# Reading a minibinder's interface with an archaeal protein

The starting design was a 70-residue helical minibinder that lay against its target mainly through helices 1 and 3. That target was an archaeal NADH:ubiquinone oxidoreductase 30kDa subunit domain-containing protein.

Target sequence: METGKLIQQLGKHKGTSNSSALRSNVGCISVTPEASPAFFTALKEDFAFDHCSLISAVDNQSGFELVYHFSIVGESGQMLEVHVDLPRDTPTIDSITHLWGGADWHEREAYDLMGIYFIGHPDLKRVLLPDGFAGHPLRKDYVYEIHEEEW

Starting design: NHLSPLAIERVASGLLMMIAFGPSEDMEEYYSREASYLSDEEKKRLRDLLYNIFPEKKEEINSLLKRVFQ

A model of the two together, with the target as the first chain:
Amino acid sequence: METGKLIQQLGKHKGTSNSSALRSNVGCISVTPEASPAFFTALKEDFAFDHCSLISAVDNQSGFELVYHFSIVGESGQMLEVHVDLPRDTPTIDSITHLWGGADWHEREAYDLMGIYFIGHPDLKRVLLPDGFAGHPLRKDYVYEIHEEEW
Amino acid sequence: NHLSPLAIERVASGLLMMIAFGPSEDMEEYYSREASYLSDEEKKRLRDLLYNIFPEKKEEINSLLKRVFQ
């Protein structure tokens, strides 16, 4: 399926917006957190995206943005970015690990570093920071000591 | 640049993995390319965060960052 036609069809789902083609084989779309469980289910079951290669998190100060990277394994080369804006005071979204097992580590990373909570994740625990570490250090309001020396 | 905000989490993750589990040449090469999307200000932020997370590992952090942030 051509990328332009793909994003046009995906854009018909409830809660989607800002569909575009970033490149000839890379689509981009936004979905609300409320619509995301049904949207991700359709993405897996109806559009055959078999692989979640990465979940990135951005602190934009007013809230958080998740960026999911999906692909179809094999020859198609079709990729999709899915963007989700989360409110800062309740940065919560349903886990997608039941659809893509490869999302497990990525969700734990975003939880650990940014404090985004993934509902239904089978074991949502810190993965990178030391045991007992307090807080989520990639948040822009995280307080840390600034060092003046250059390296 | 929309890649710079995405890159900071990926590079932070990679640096933390290399500190926790040990570096490799493949990891250093991969995250060096990712770090090319970071500004000097973002690189300094990551250094200072790592110093705060691992205050007794500054020499190890400095050595790793010299290899990754070239």
């Amino acid at each position: 399926m051509e990328t332009g036609k793909l994003i046009q069809q995906l854009g018909k789902h409830k809660g989607t917006s800002n569909s575009s083609a970033l490149r000839s084989n890379v689509g981009c779309i936004s979905v609300t957190p409320e619509a995301s469980p049904a949207f991700f289910t359709a993405l897996k079951e109806d559009f055959a995206f078999d692989h979640c290669s990465l979940i990135s998190a951005v602190d934009n100060q007013s809230g958080f943005e998740l960026v999911y990277h999906f692909s179809i394994v094999g020859e198609s080369g079709q990729m999709l970015e899915v963007h989700v804006d989360l409110p800062r005071d309740t940065p919560t979204i349903d886990s997608i690990t039941h659809l893509w097992g490869g999302a497990d580590w990525h969700e734990r990373e975003a939880y650990d570093l940014m404090g985004i909570y993934f509902i239904g994740h089978p074991d949502l625990k810190r993965v990178l920071l030391p045991d007992g570490f307090a807080g989520h250090p990639l948040r822009k309001d995280y307080v840390y000591e600034i060092h003046e020396e250059e390296w | 640049n929309h890649l710079s905000p995405l890159a900071i989490e990926r590079v932070a993750s990679g640096l933390l993995m290399m500190i926790a589990f040990g570096p490799s040449e493949d990891m250093e090469e991969y995250y060096s390319r990712e770090a090319s999307y970071l500004s000097d200000e973002e690189k300094k932020r990551l250094r200072d965060l790592l110093y705060n997370i691992f205050p007794e590992k500054k020499e190890e952090i400095n050595s790793l960052l010299k290899r990754v942030f070239q």

Binder helix 1 ran across a target strand, from Leu54 to Val58, and past the target's Glu109. Helix 3 followed the target's loops and tail, from Leu129 to Trp151. All structures and outcomes here are computed predictions, untested by experiment.

Each variant was built from, and compared with, the parent sequence, meaning the best design up to that point.

## The target's loops and Glu109

The first swap was N52M, in helix 3. The binder's Asn52 had rested against target Tyr144 and Glu145 and hydrogen-bonded to the Glu145 backbone. If N52M was introduced, the prediction went, binding would weaken, so Asn52 stayed.

Methionine touched target Phe133, Tyr144 and Ile146, but the hydrogen bond disappeared, as did one from binder Arg47 to target His147. The new nonpolar contact probably could not repay those losses.

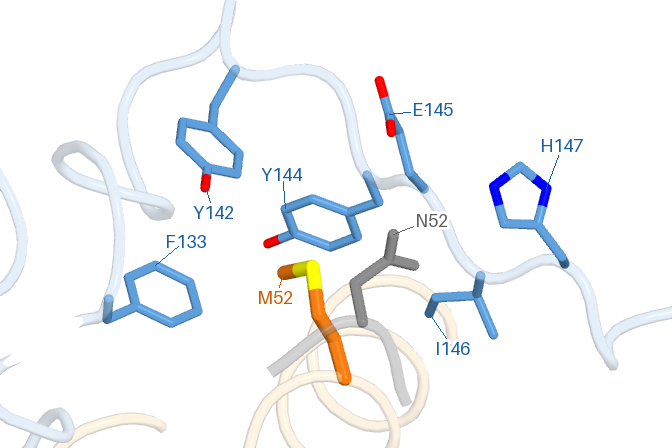
N52M beside target Phe133, Tyr144, Glu145 and Ile146, with the old side chain gray, the new one orange and target residues blue. Only one of the repeated predictions is pictured each time, with dashes for its possible hydrogen bonds; the text counts only contacts that most of the models share.

A20K replaced a helix 1 alanine that had no lasting contact with the target. Predicted binding by this variant surpassed that of the parent sequence, and the swap was carried forward.

The new lysine hydrogen-bonded to the backbone of target Val127. Its long side chain apparently bridged a gap that alanine could not.

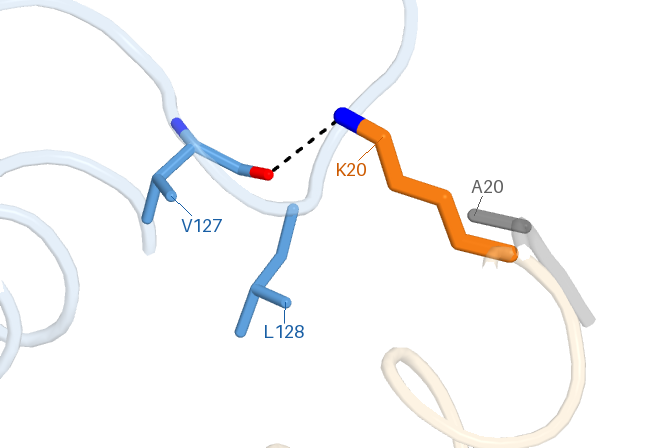
A20K with target Val127 and Leu128.

S13W changed a helix 1 serine that hydrogen-bonded to target Glu109. Think of it as a large downgrade to predicted binding; the parent sequence kept its serine.

Tryptophan only grazed Glu109, and binder Arg10 came away from target Leu54. The bulky ring likely fitted poorly where a small hydroxyl had suited the target's carboxylate.

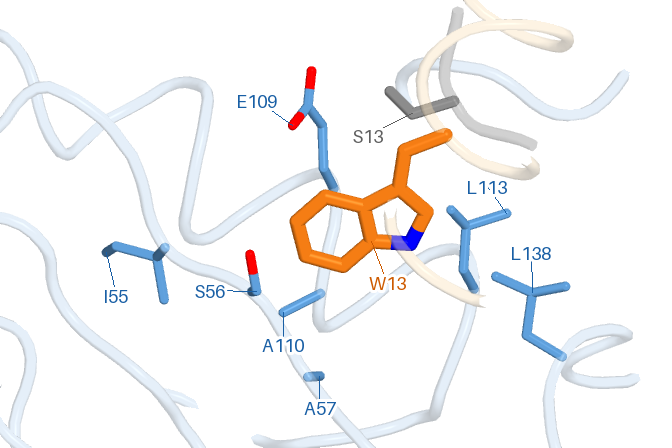
S13W among target Ser56, Glu109, Leu113 and Leu138.

F69I, in helix 4, replaced a phenylalanine that leaned on the target's last residue, Trp151. With F69I, the binder was predicted to grip worse, and the swap was dropped.

Isoleucine found no steady partner, and binder Lys43, Lys44 and Arg47 also lost contacts with the tail. The aromatic ring may have helped hold that end of the target in place.

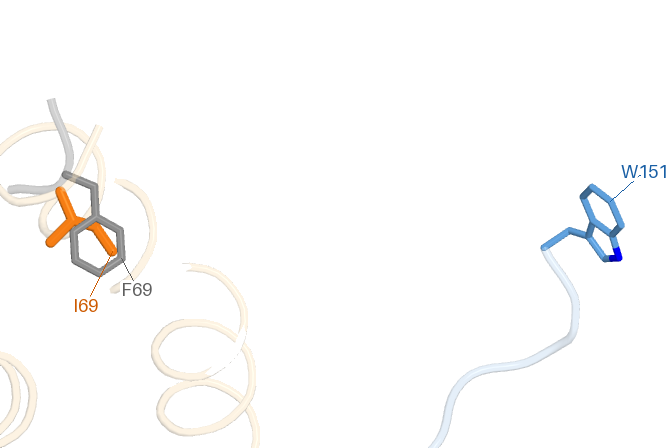
F69I next to target Trp151.

S13D+R47K altered both main helices. Binder Ser13 had bonded to target Glu109, while binder Arg47 had bonded to the backbone of target His147 and Glu149 and touched Trp151. If both swaps went in, binding was expected to weaken sharply, so neither was kept.

Lysine preserved the arginine's contacts, whereas aspartate traded a hydrogen bond for a negative charge beside Glu109. Repulsion there was the likelier cause, although neither swap was tried alone.

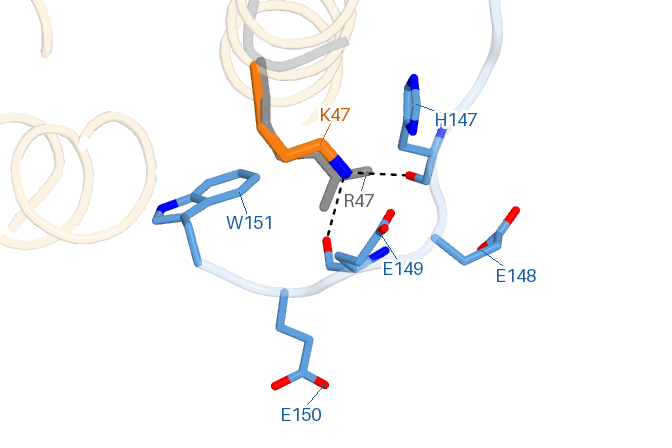
R47K along the target's tail, from His147 to Trp151.

R45L removed a helix 3 arginine that hydrogen-bonded to the backbone of target Leu138 and Arg139. Computed binding by this variant trailed that of the parent sequence, and Arg45 remained.

Leucine settled against target Tyr144, but its side chain could donate no hydrogen bonds. As at binder position 52, nonpolar contact seemed a poor substitute for a link to the loop's backbone.

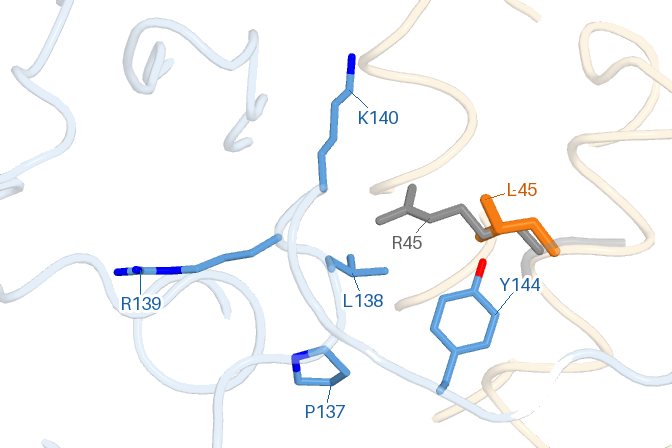
R45L with target Leu138, Arg139 and Tyr144.

## The strands, the Leu138 surface and the tail

P5D+A12F changed helix 1, where Pro5 had touched target Val58 and Ala12 had touched target Leu138. The pair amounted to an upgrade in predicted binding, and both swaps joined A20K in the parent sequence.

Aspartate stayed against Val58 and formed a salt bridge with target Lys140, while phenylalanine covered target Leu113 as well as Leu138. Binder His2 also gained a hydrogen bond to target Glu65. Charge pairing, extra nonpolar burial or both could have been responsible.

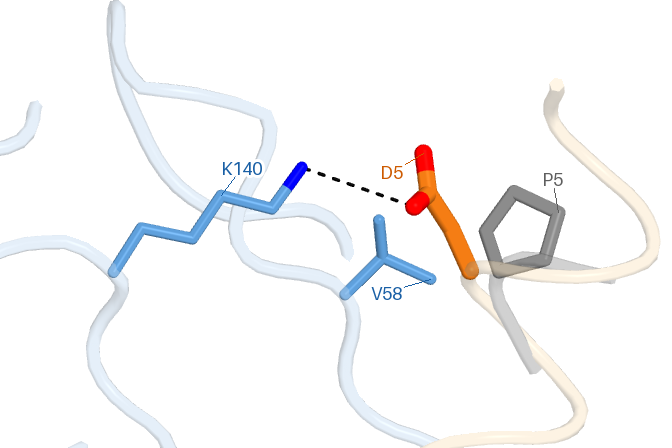
P5D with target Val58 and Lys140.

K44R exchanged a helix 3 lysine that bonded to the backbone of target His147 and lay against Trp151. With K44R, the modelled grip was about the same, and the parent sequence stood.

Arginine bonded to the backbone of target Glu149 instead. One attachment to the tail apparently served as well as another.

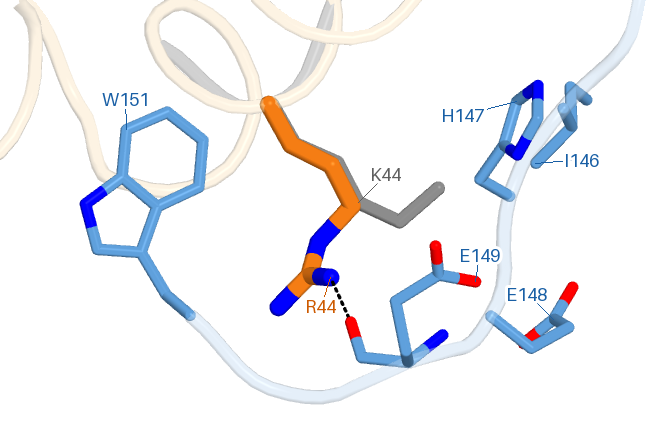
K44R near target His147, Glu149 and Trp151.

L6M+F21Y edited opposite ends of helix 1. Leu6 had nestled against target Val58 and Val67, and Phe21 against target Trp105. If these swaps were made, predicted binding stayed about level, and they were not adopted.

Methionine retained only Val67, and tyrosine merely brushed target Val127. The thinner contacts did not explain the unchanged result.

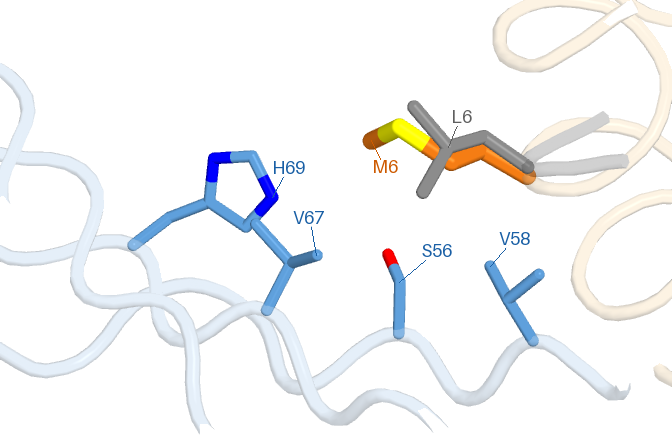
L6M over target Ser56, Val58, Val67 and His69.

R10N+F12W also lay in helix 1. Arg10 was by then just skimming target Leu54 and Ser56, while Phe12 sat on target Leu113 and Leu138. Predicted binding fell far behind that of the parent sequence, and the variant was set aside.

Asparagine made no stable contact. Tryptophan added target Pro137, but packing was lost between binder Leu6 and target Val67, and between binder Ser13 and target Glu109. The larger ring may have unseated the helix, though its effect could not be separated from that of R10N.

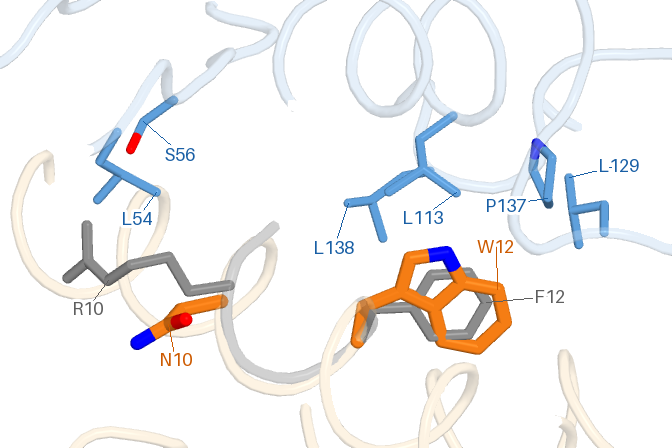
R10N+F12W with target Leu54, Ser56, Leu113, Pro137 and Leu138.

R47I replaced the helix 3 arginine that touched target Trp151 and bonded to the backbone of His147 and Glu149. Think of it as a neutral swap for predicted binding, and one that was not retained.

Isoleucine kept only the Trp151 contact, which binder Lys43 and Phe69 lost. The arginine's hydrogen bonds thus looked dispensable, adding to the suspicion that S13D had caused the earlier drop with R47K.

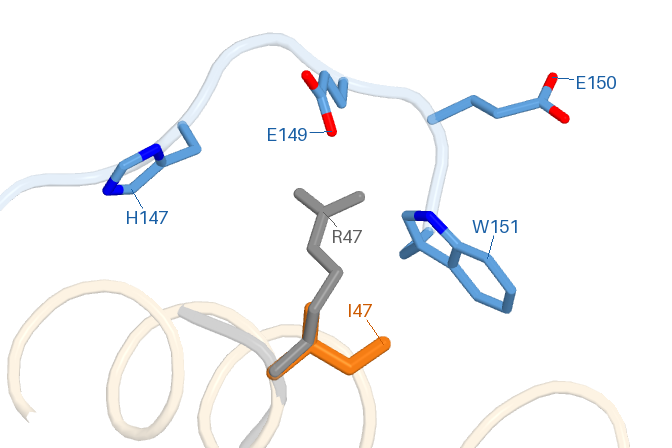
R47I beside target His147, Glu149 and Trp151.

## Between the target's strand and helix

E9F swapped a helix 1 glutamate that touched target Leu138 and sat near the like charge of target Glu109. With E9F, the binder was predicted to grip better, and this variant became the parent sequence.

The ring fitted among the target's Ser56 and Ala57 on the strand, Glu109, Ala110, Leu113 and Met114 on the helix, and Leu138. Binder Arg10 also regained target Leu54 and hydrogen-bonded to Ser56 and His69. The swap probably helped both by removing repulsion and by filling a largely nonpolar pocket.

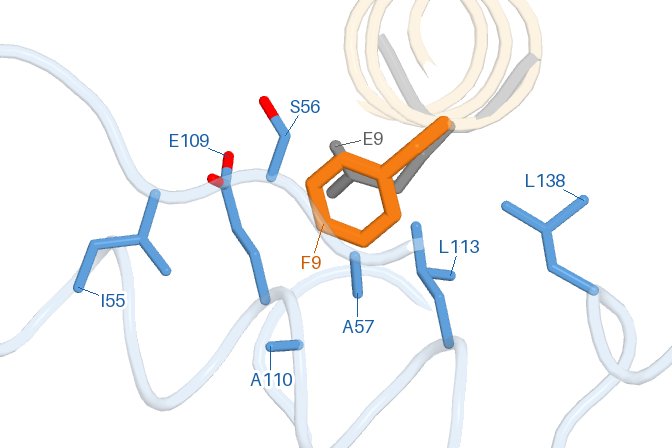
E9F among target Ser56, Ala57, Glu109, Ala110, Leu113 and Leu138.

F12S, one helical turn along, removed the ring resting on target Leu113 and Leu138. If serine took its place, binding was expected to stay about the same, so Phe12 was left in.

Serine touched only Leu138. With binder Phe9 now reaching Leu113, a second ring may have been redundant. This did not settle which half of P5D+A12F had mattered before Phe9 arrived.

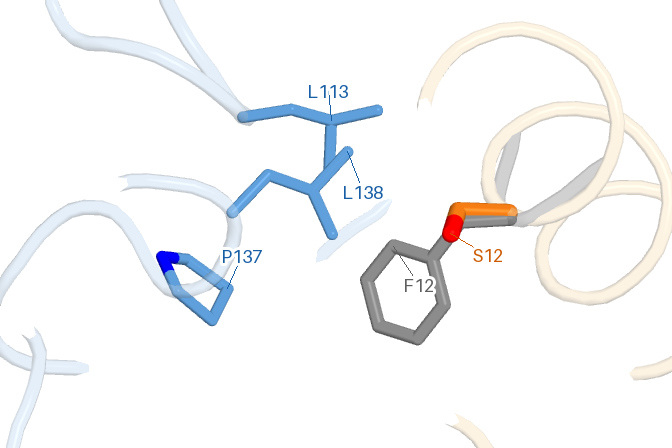
F12S with target Leu113, Pro137 and Leu138.

## The faces of helices 3 and 1

D48N+Y51L changed helix 3. Asp48 had lain against target Tyr144, Ile146 and His147, bonding to the His147 backbone, and binder Tyr51 had touched that same histidine. Modelled binding resembled that of the parent sequence, which went unchanged.

Asparagine preserved the backbone bond, and leucine still met His147, while other tail contacts reshuffled. Binder position 48 seemed not to need a negative charge.

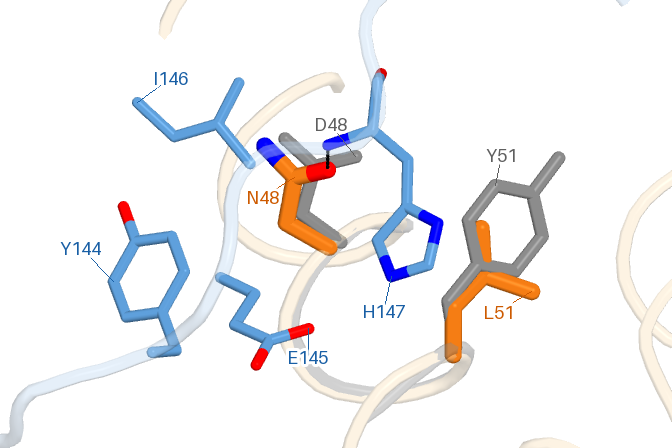
D48N+Y51L along target Tyr144 to His147.

L6I+F9M returned to helix 1, where Leu6 touched target Val58 and Val67 and Phe9 occupied the pocket. The pair was best read as neutral for predicted binding and was not carried forward.

Isoleucine held only Val67. Methionine lost target Leu113 and Met114 but still spanned Ser56, Ala57, Glu109, Ala110 and Leu138. A long, flexible, uncharged side chain could apparently stand in for the ring.

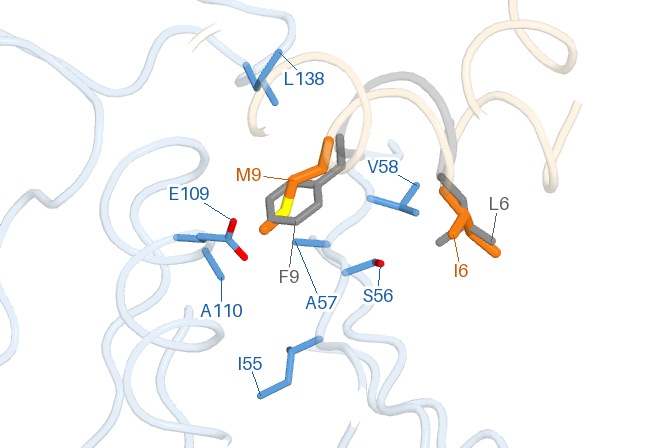
L6I+F9M with target Ser56, Ala57, Val58, Glu109, Ala110 and Leu138.

F9L+D48L replaced both the pocket phenylalanine and the aspartate bonded to the backbone of target His147. With these swaps, the computed grip was worse, and neither was kept.

Binder Leu9 reached only target Ala57, Ala110 and Leu138. Binder Leu48 touched target Tyr144, Ile146 and Trp151 but gave up the backbone bond, and polar links from helix 1 to target Glu65, His69 and Lys140 also vanished. An underfilled pocket, a looser tail or both might account for the decline.

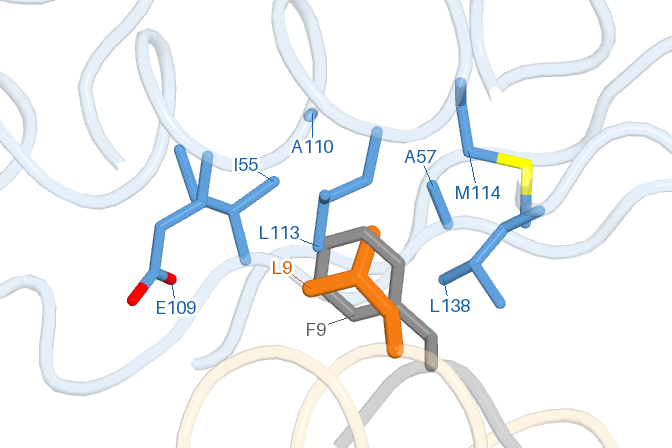
F9L amid target Ala57, Ala110, Leu113, Met114 and Leu138.

R10A trimmed the helix 1 arginine that lay on target Leu54 and bonded to Ser56 and His69. If alanine was introduced, predicted binding barely moved, and the parent sequence was retained.

Alanine had no persistent contact with the target. The arginine's bonds may have been worth little more than those it could make with water. This also cast suspicion on F12W in the earlier pair, although asparagine is not alanine and the parent sequence had since changed.

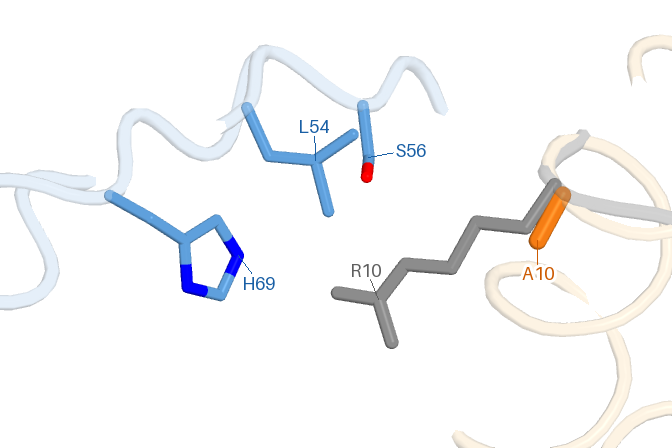
R10A with target Leu54, Ser56 and His69.

## The whole interface

The best design was P5D+E9F+A12F+A20K. It was predicted to bind far better than the start, with a confidently modelled interface.

Final design: NHLSDLAIFRVFSGLLMMIKFGPSEDMEEYYSREASYLSDEEKKRLRDLLYNIFPEKKEEINSLLKRVFQ

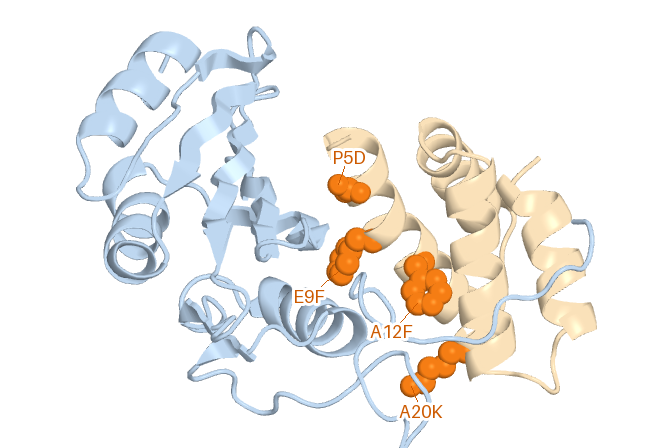
The final complex, with the target pale blue, the binder pale orange and the side chains changed by P5D+E9F+A12F+A20K as orange spheres.

On binder helix 1, the predictions favored a large nonpolar residue at position 9, between the target's strand and helix. Phenylalanine suited it, and methionine was comparable in a paired swap. They also favored a small hydrogen-bonding serine at 13, facing target Glu109, and a lysine at 20 that reached the backbone of target Val127. Aspartate at 5, near target Lys140, and phenylalanine at 12 helped as a pair, though serine sufficed at 12 once Phe9 was present.

Along the target's loops and tail, the predictions favored keeping the binder's Arg45 and Asn52 as partners for the backbone, and its aromatic Phe69 against target Trp151. A polar residue at binder position 48 looked prudent on less direct evidence, while positions 10, 44 and 47 each tolerated a swap.

The predictions argued against acidic residues near target Glu109, bulk at binder position 13, the R10N+F12W combination, and trading the backbone hydrogen bonds at binder positions 45 and 52 for nonpolar contact.